# Design review: a minibinder for Aliivibrio DNA polymerase III subunit beta

The target is DNA polymerase III subunit beta from Aliivibrio.

Target sequence: MKKALFASVIMMALSSCQMTSLPQVDWQQDNKIEIMNTHIQLNSAVWIDQMPTIGTEEDESKLNVALTLTSKQVIAPELAIEKVVIRQGDDSWVLTDDEFEVRVHDNHTWEIAGQSFHNITADKLIDIAVQANDEWIIESDVQIDTVY

Starting binder: NYFDDVDDLSAEELIALAERIVEYFSNEENIERLYRRFERAGLDPNALWQLFHKIFQTLRRIRRGPNDARIEALRSLLRQLREMLIAFEEAAAQ

Modelled complex:
Amino acid sequence: MKKALFASVIMMALSSCQMTSLPQVDWQQDNKIEIMNTHIQLNSAVWIDQMPTIGTEEDESKLNVALTLTSKQVIAPELAIEKVVIRQGDDSWVLTDDEFEVRVHDNHTWEIAGQSFHNITADKLIDIAVQANDEWIIESDVQIDTVY
Amino acid sequence: NYFDDVDDLSAEELIALAERIVEYFSNEENIERLYRRFERAGLDPNALWQLFHKIFQTLRRIRRGPNDARIEALRSLLRQLREMLIAFEEAAAQ
Repeated sequence: MKKALFASVIMMALSSCQMTSLPQVDWQQDNKIEIMNTHIQLNSAVWIDQMPTIGTEEDESKLNVALTLTSKQVIAPELAIEKVVIRQGDDSWVLTDDEFEVRVHDNHTWEIAGQSFHNITADKLIDIAVQANDEWIIESDVQIDTVY
Repeated sequence: NYFDDVDDLSAEELIALAERIVEYFSNEENIERLYRRFERAGLDPNALWQLFHKIFQTLRRIRRGPNDARIEALRSLLRQLREMLIAFEEAAAQ
């Protein structure tokens, strides 16, 4: 009886941790999608600045993203950019819509600009997901540039 | 004339105004026509697009959970739109 009660408590605790609010990303999607009769393509520019840092422990890198949405059609201003998800291996990080900026360069080209402060391995590829109007736009195997 | 009383609008009235703006721009012809009119007037239509996007995003946030900060953000954005449309009317009159 004591062993069964202990196992139940552990399982409840693990279940609570497993209920984190990570989004259900459709990683099978392409970097080209149709949303609201508009054909949109995602291209990702991602880099790490090699800036002097203060401190003895540098566990997190500042990852910069500049995600470009392009279309031959007019991109309607009501297109909602809801989330950006960055994946490297088994790790994922979410930028919510208050953590990135949408910049309209023209009505065919939008840029999503943001920063993420997480442990990123600079010499490995990452995957980028953008959620727009409840649809996912994915660019896989993105190379991280190191800028100095 | 546009949004002359935006500072006096209630939360419900602000939301209704924003929803009418979204409805108008759900028509692709209206979007393209407004873009071209801003260009002809010598104004920056990309600034207008950015402002509309912010209005639409703020309205979506309010629909998920209204609060005073979100309502006041919407009021501020609609005030900015009013100023931009006034500038457009003045430029188009030339």

Every structure and binding outcome here is predicted, and none is measured.

## Around the target's Val74–Glu78 and His105–Asn107

The first candidate makes two swaps in the binder, Phe25→Trp in helix 1 and Asn46→His in helix 3, and ranks lower than the start, which remains the baseline. Trp25 only grazes target Glu78. His46 still rests against target Asp106 but lacks asparagine's hydrogen bond to the target's His105 backbone. That loss may contribute, though neither swap is tested alone.

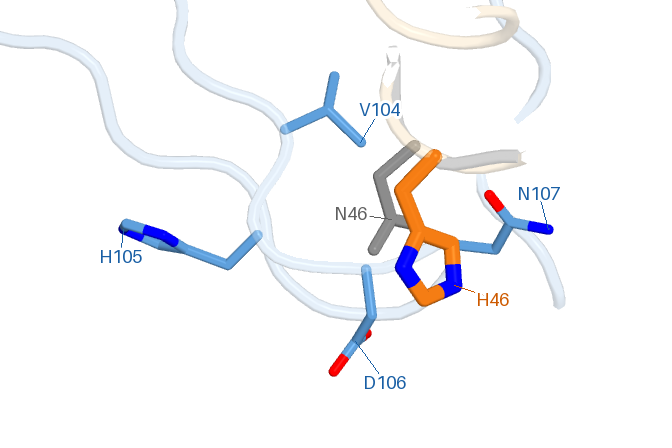
Asn46→His near target His105 and Asp106, with the old side chain gray, the new one orange and target residues blue. Here and below, any dashes link polar atoms that lie close in one sampled model; only those that persist from model to model count as bonds in the text.

With Trp49→Gln in helix 3, predicted affinity falls. Glutamine keeps the hydrogen bond to the target's Ile75 backbone and adds one to its Asn107 backbone, but gives up tryptophan's packing against target Val74 and Pro77. The polar gain apparently does not repay the lost nonpolar contact.

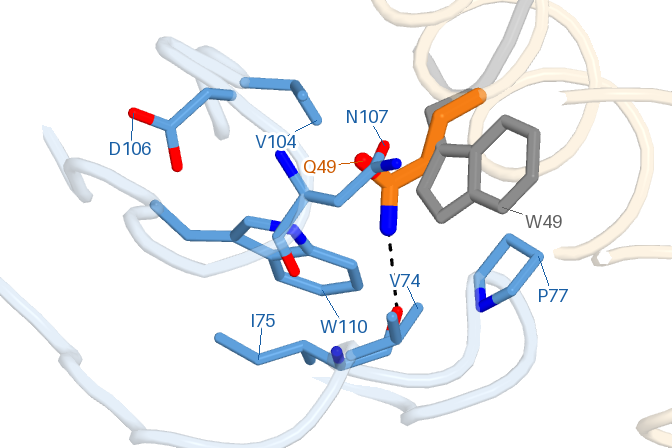
Trp49→Gln among target Val74, Ile75, Pro77, Val104 and Asn107.

Ser26→Ala in helix 1 ranks higher and becomes the baseline. Either residue just brushes target Glu78, so contacts do not explain the gain. Alanine's stronger preference for helices may help.

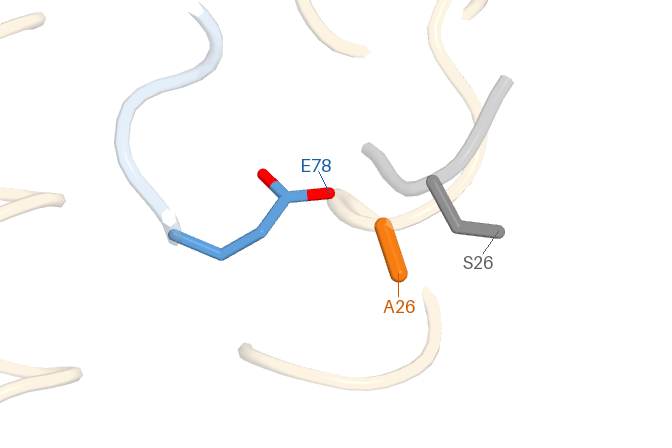
Ser26→Ala beside target Glu78.

Pairing Ile31→Phe in helix 2 with Trp49→Thr outperforms the baseline in silico, and both swaps carry forward. Phe31 lies against target Pro77, as isoleucine does, while Thr49 keeps only target Pro77 and Val104 from tryptophan's broad footprint. Binder His53 and Phe56 lose their packing on that proline. A larger nonpolar residue at 31 may complement a smaller one at 49, but the credit cannot be divided.

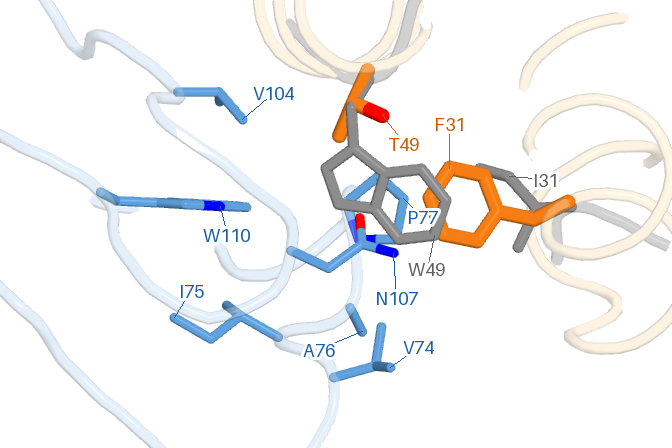
Trp49→Thr and Ile31→Phe around target Val74, Pro77 and Val104.

Next come Glu32→Leu in helix 2 and Phe52→Leu in helix 3. Predicted affinity rises, making this the baseline. Where Glu32 has no lasting contact, Leu32 meets target Val74, a plausible hydrophobic gain. Position 52 stays at the fringe of target Pro77. The binder also shifts, returning its Phe56 to that proline and letting its Gln50 bond to the target's Val102 backbone.

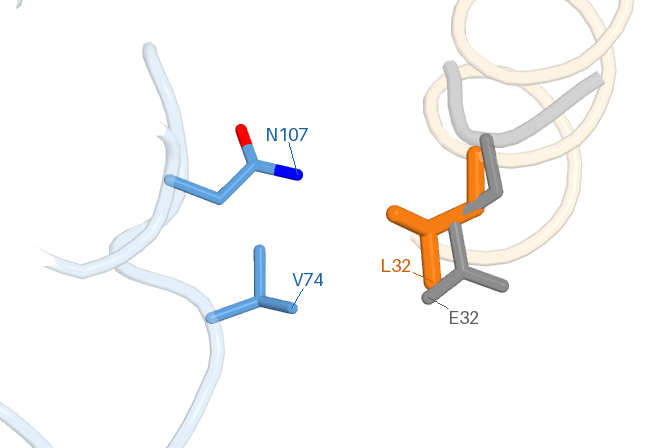
Glu32→Leu with target Val74 and Asn107.

## The target's Pro77 loop, Asp97 and Asn107

The candidate with Phe56→Leu and Arg61→Tyr, both in helix 3, ranks far lower. Leu56 retains target Glu78 but leaves Pro77. Tyr61 preserves the hydrogen bond to the target's Asp97 backbone but, being neutral, cannot replace arginine's salt bridge. The binder also moves, and its Asn46 trades target His105 for Asn107, so several changes could share the blame.

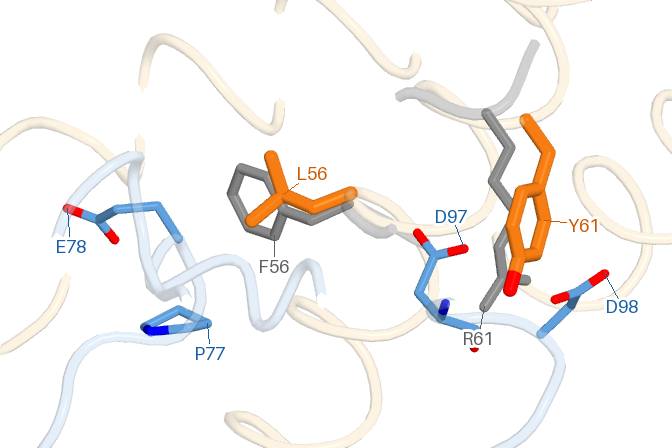
Arg61→Tyr and Phe56→Leu with target Pro77, Glu78 and Asp97.

For Phe31→Met with His53→Trp in helix 3, predicted affinity is much lower. Met31 reaches target Val74 and Ala76 as well as Pro77. Trp53 adds packing on target Pro77 and Ile81 and keeps the bond to the Leu79 backbone, but loses the one to the Pro77 backbone. Histidine has two ring nitrogens to tryptophan's one, and their bonding may matter more here than added bulk.

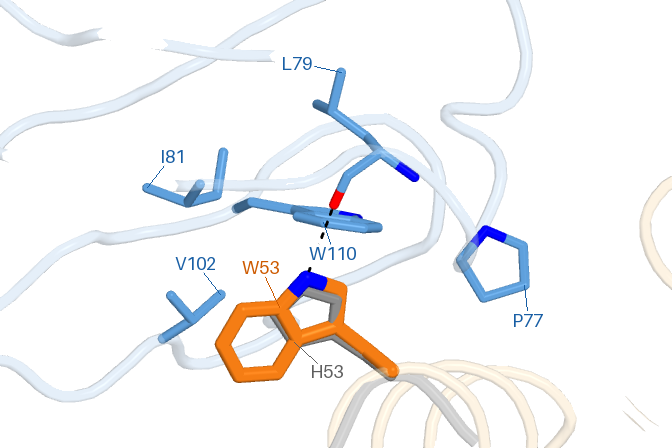
His53→Trp among target Pro77, Leu79, Ile81, Val102 and Trp110.

Glu28→Gly in helix 2 underperforms in silico. A faint contact with target Val74 disappears, and binder Asn46 again moves its bond from target His105 to Asn107. With so little direct contact at stake, flexible glycine may be loosening the helix that carries binder Phe31 and Leu32.

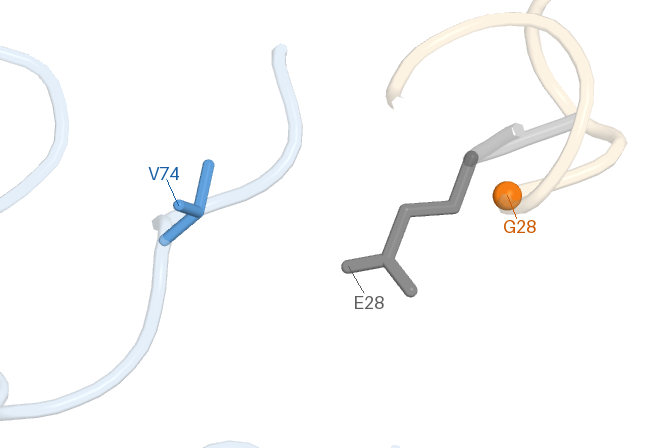
Glu28→Gly near target Val74.

Three loop swaps, Tyr2→His, Phe3→Leu and Asp8→Gly, accompany Tyr35→Val in helix 2, and the candidate ranks lower. The loop positions have no stable target contact before or after. Valine, much shorter than tyrosine, scarcely reaches target Asn107. The cost could lie in that reduced packing or in the binder's own fold.

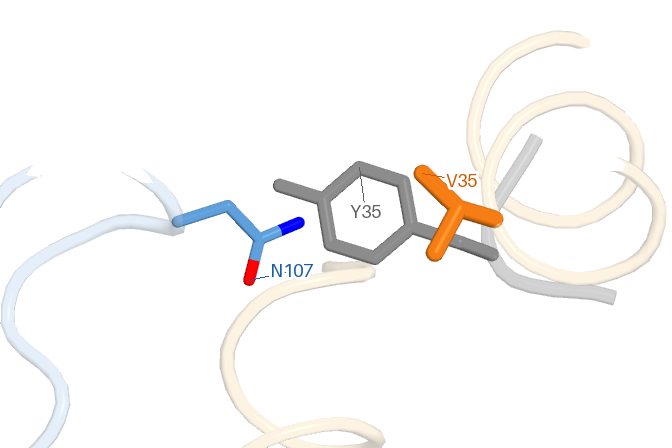
Tyr35→Val beside target Asn107.

Arg61→Ala alone leaves predicted affinity essentially unchanged and is not adopted. Alanine forfeits the salt bridge, backbone hydrogen bond and packing with target Asp97. These interactions seem to add little overall, as often happens when charged groups can be satisfied by water instead.

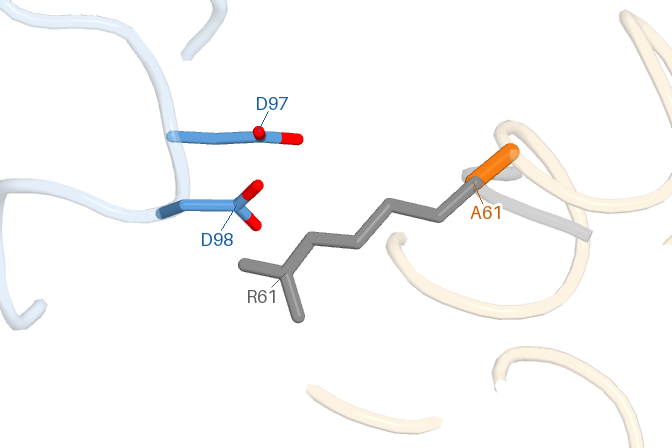
Arg61→Ala opposite target Asp97 and Asp98.

When Ala26→Phe is combined with Glu28→Gly, predicted affinity falls sharply. Phe26 engages target Glu78 no more than alanine does, and Gly28 again loses its light touch on target Val74. The drop exceeds that for glycine alone, suggesting an extra cost for a large hydrophobic ring that finds little to cover on the target.

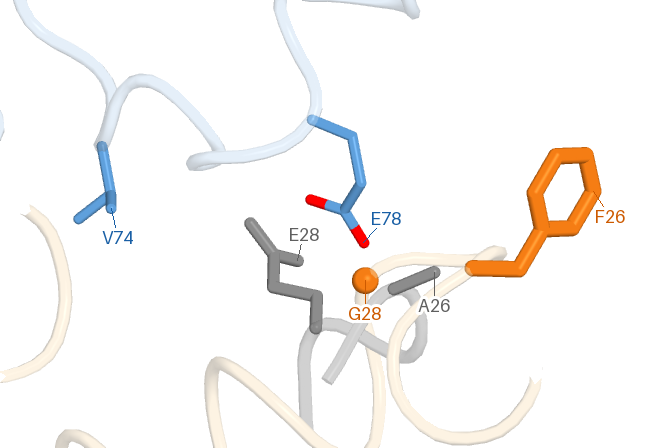
Ala26→Phe and Glu28→Gly near target Val74 and Glu78.

A candidate reworking helix 3 with His53→Gln, Phe56→Tyr, Gln57→Trp and Arg60→Tyr ranks far lower. Gln53 loses the bond to the target's Pro77 backbone, and Tyr56 moves off that proline toward target Ala80. Trp57 exchanges a bond to the target's Ile81 backbone for packing on Ala80 and Glu82, while Tyr60 slides from target Ala80 to Glu82. The binder sits differently, and the new rings may be poor substitutes for backbone hydrogen bonds.

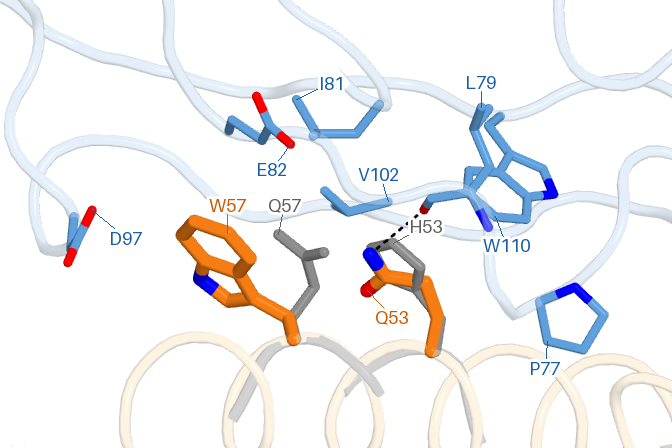
His53→Gln and Gln57→Trp near target Pro77, Leu79, Ile81 and Glu82, with the old binder overlaid on the new pose.

Phe31→Asp with Arg61→Leu underperforms by a wide margin in silico. Asp31 still contacts target Pro77, while Leu61 touches target Asp97 without arginine's polar bonds. Since alanine is tolerated at 61, the likelier problem is Asp31, which puts a charge against a nonpolar proline ring.

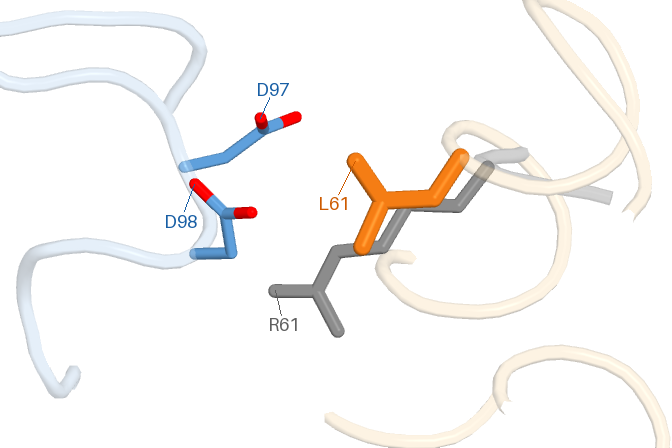
Arg61→Leu opposite target Asp97 and Asp98.

With Tyr35→Phe and Phe56→Leu, predicted affinity is far lower. Phe35 keeps target Asn107 and adds Val74, while Leu56 leaves target Pro77 for Ala80 as the binder shifts. Both Leu56 candidates lose this proline contact and drop steeply, which implicates the swap without isolating it. Aromatic rings often stack well on proline.

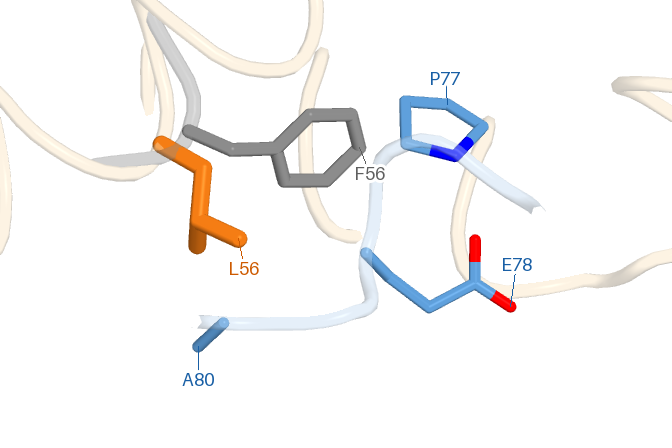
Phe56→Leu with target Pro77, Glu78 and Ala80.

## The target's Glu101–Asn107 stretch and the binder's helix 4

Tyr35→Val returns with Pro45→Ser, Asn46→Ala and Leu51→Val in helix 3. This candidate ranks higher, and all four swaps enter the baseline. Val35 largely withdraws from target Asn107, which now forms hydrogen bonds with binder Ser45 and Thr49. Ala46 gives up target His105 and Asp106 to sit against Val104, and position 51 stays out of the interface. Small side chains may let the helix settle against this stretch. Because Val35 also appears in a lower-ranked candidate, its companions seem to matter.

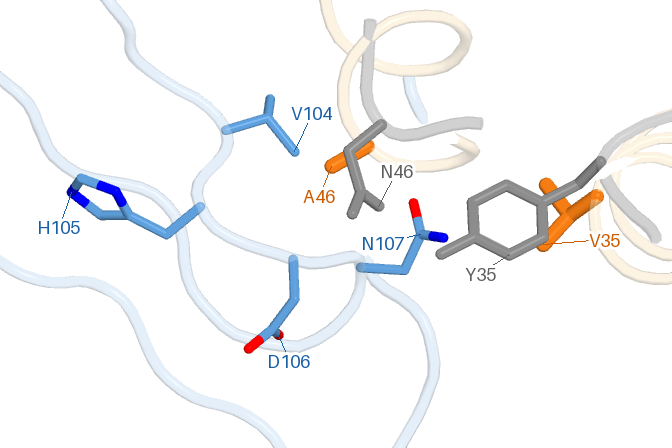
Asn46→Ala and Tyr35→Val along target Val104, His105, Asp106 and Asn107.

Gln50→Glu and Arg61→Phe, both in helix 3, rank about level with the baseline, which stays. Glu50 keeps the packing and backbone bond at target Val104 and adds contact with Arg103, but approaches the like-charged target Glu101, so attraction and repulsion may cancel. Phe61 retains only packing on target Asp97, again suggesting that arginine's salt bridge is dispensable.

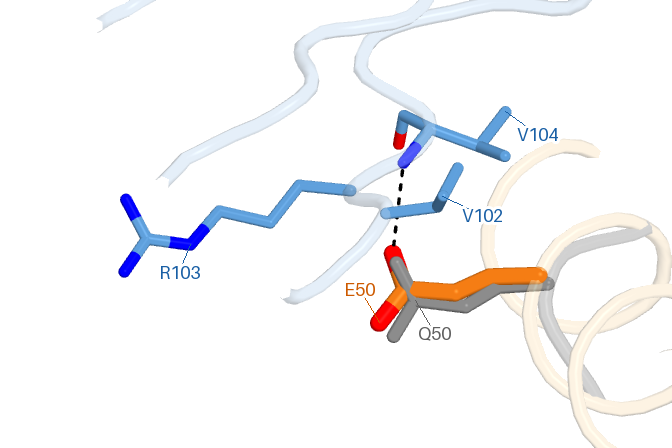
Gln50→Glu beside target Val102, Arg103 and Val104.

The next candidate combines Gln50→Asp, Phe56→Ile and Arg61→Ala with Arg70→His in helix 4, and predicted affinity falls. Asp50 maintains the contacts with target Val104, and Ile56 those with target Pro77 and Glu78. Ala61 releases target Asp97, and His70 loses a marginal contact with target Asp98. As Ala61 is harmless on the previous baseline, these contacts offer no clear explanation.

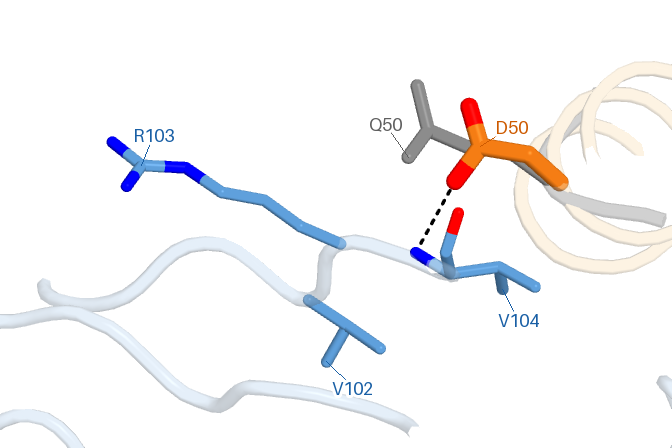
Gln50→Asp beside target Val102, Arg103 and Val104.

Ala73→Arg and Phe88→Leu in helix 4 make no appreciable difference to the ranking and are not kept. Neither position holds a contact with the target before or after.

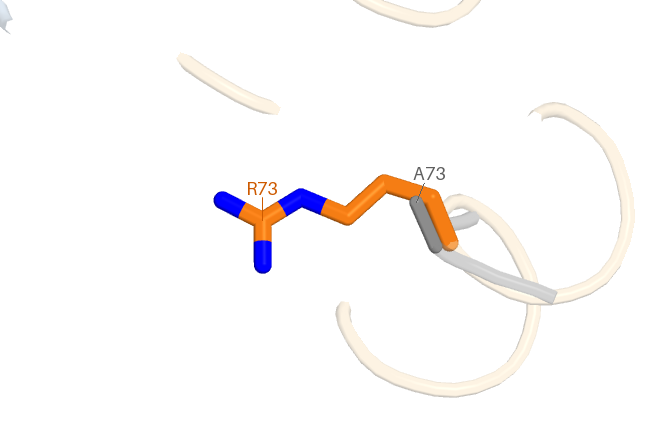
Ala73→Arg, with no target residue near enough to be drawn.

## The interface as a whole

The best design carries Ser26→Ala, Ile31→Phe, Glu32→Leu, Tyr35→Val, Pro45→Ser, Asn46→Ala, Trp49→Thr, Leu51→Val and Phe52→Leu. It ranks far higher than the start, and its interface is predicted with confidence.

Final binder: NYFDDVDDLSAEELIALAERIVEYFANEENFLRLVRRFERAGLDSAALTQVLHKIFQTLRRIRRGPNDARIEALRSLLRQLREMLIAFEEAAAQ

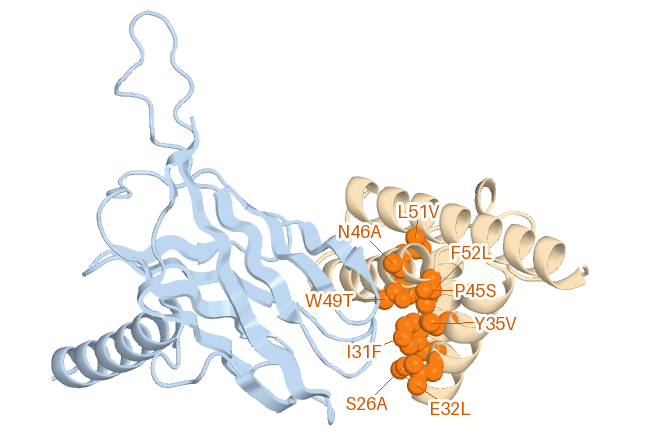
The whole final complex, with the target pale blue, the binder pale orange and side chains that differ from the start as orange spheres.

The predictions favor nonpolar cover for the target's Val74 and Pro77, supplied by binder Phe31, Leu32, Leu52 and Phe56. They favor histidine at binder position 53, where it bonds to the target's Pro77 and Leu79 backbones and rests against Val102 and Trp110. Near target Val104 and Asn107, the preferred binder has small residues, with hydroxyls at 45 and 49 and alanine at 46, plus a side chain at 50 that can bond to the Val104 backbone. Most of these preferences come from combined swaps, so they are best treated as sets.

At the edges, binder position 26 does best as alanine. Binder Gln57, Arg61 and Arg64 gather around target Asp97, though position 61 appears tolerant, and binder Arg60 reaches target Glu78 and Ala80.

The predictions argue against binder glycine at 28 and glutamine in place of tryptophan at 49. Less directly, they discourage a bulky ring at 26, a negative charge at 31, and replacing binder His53 or Phe56.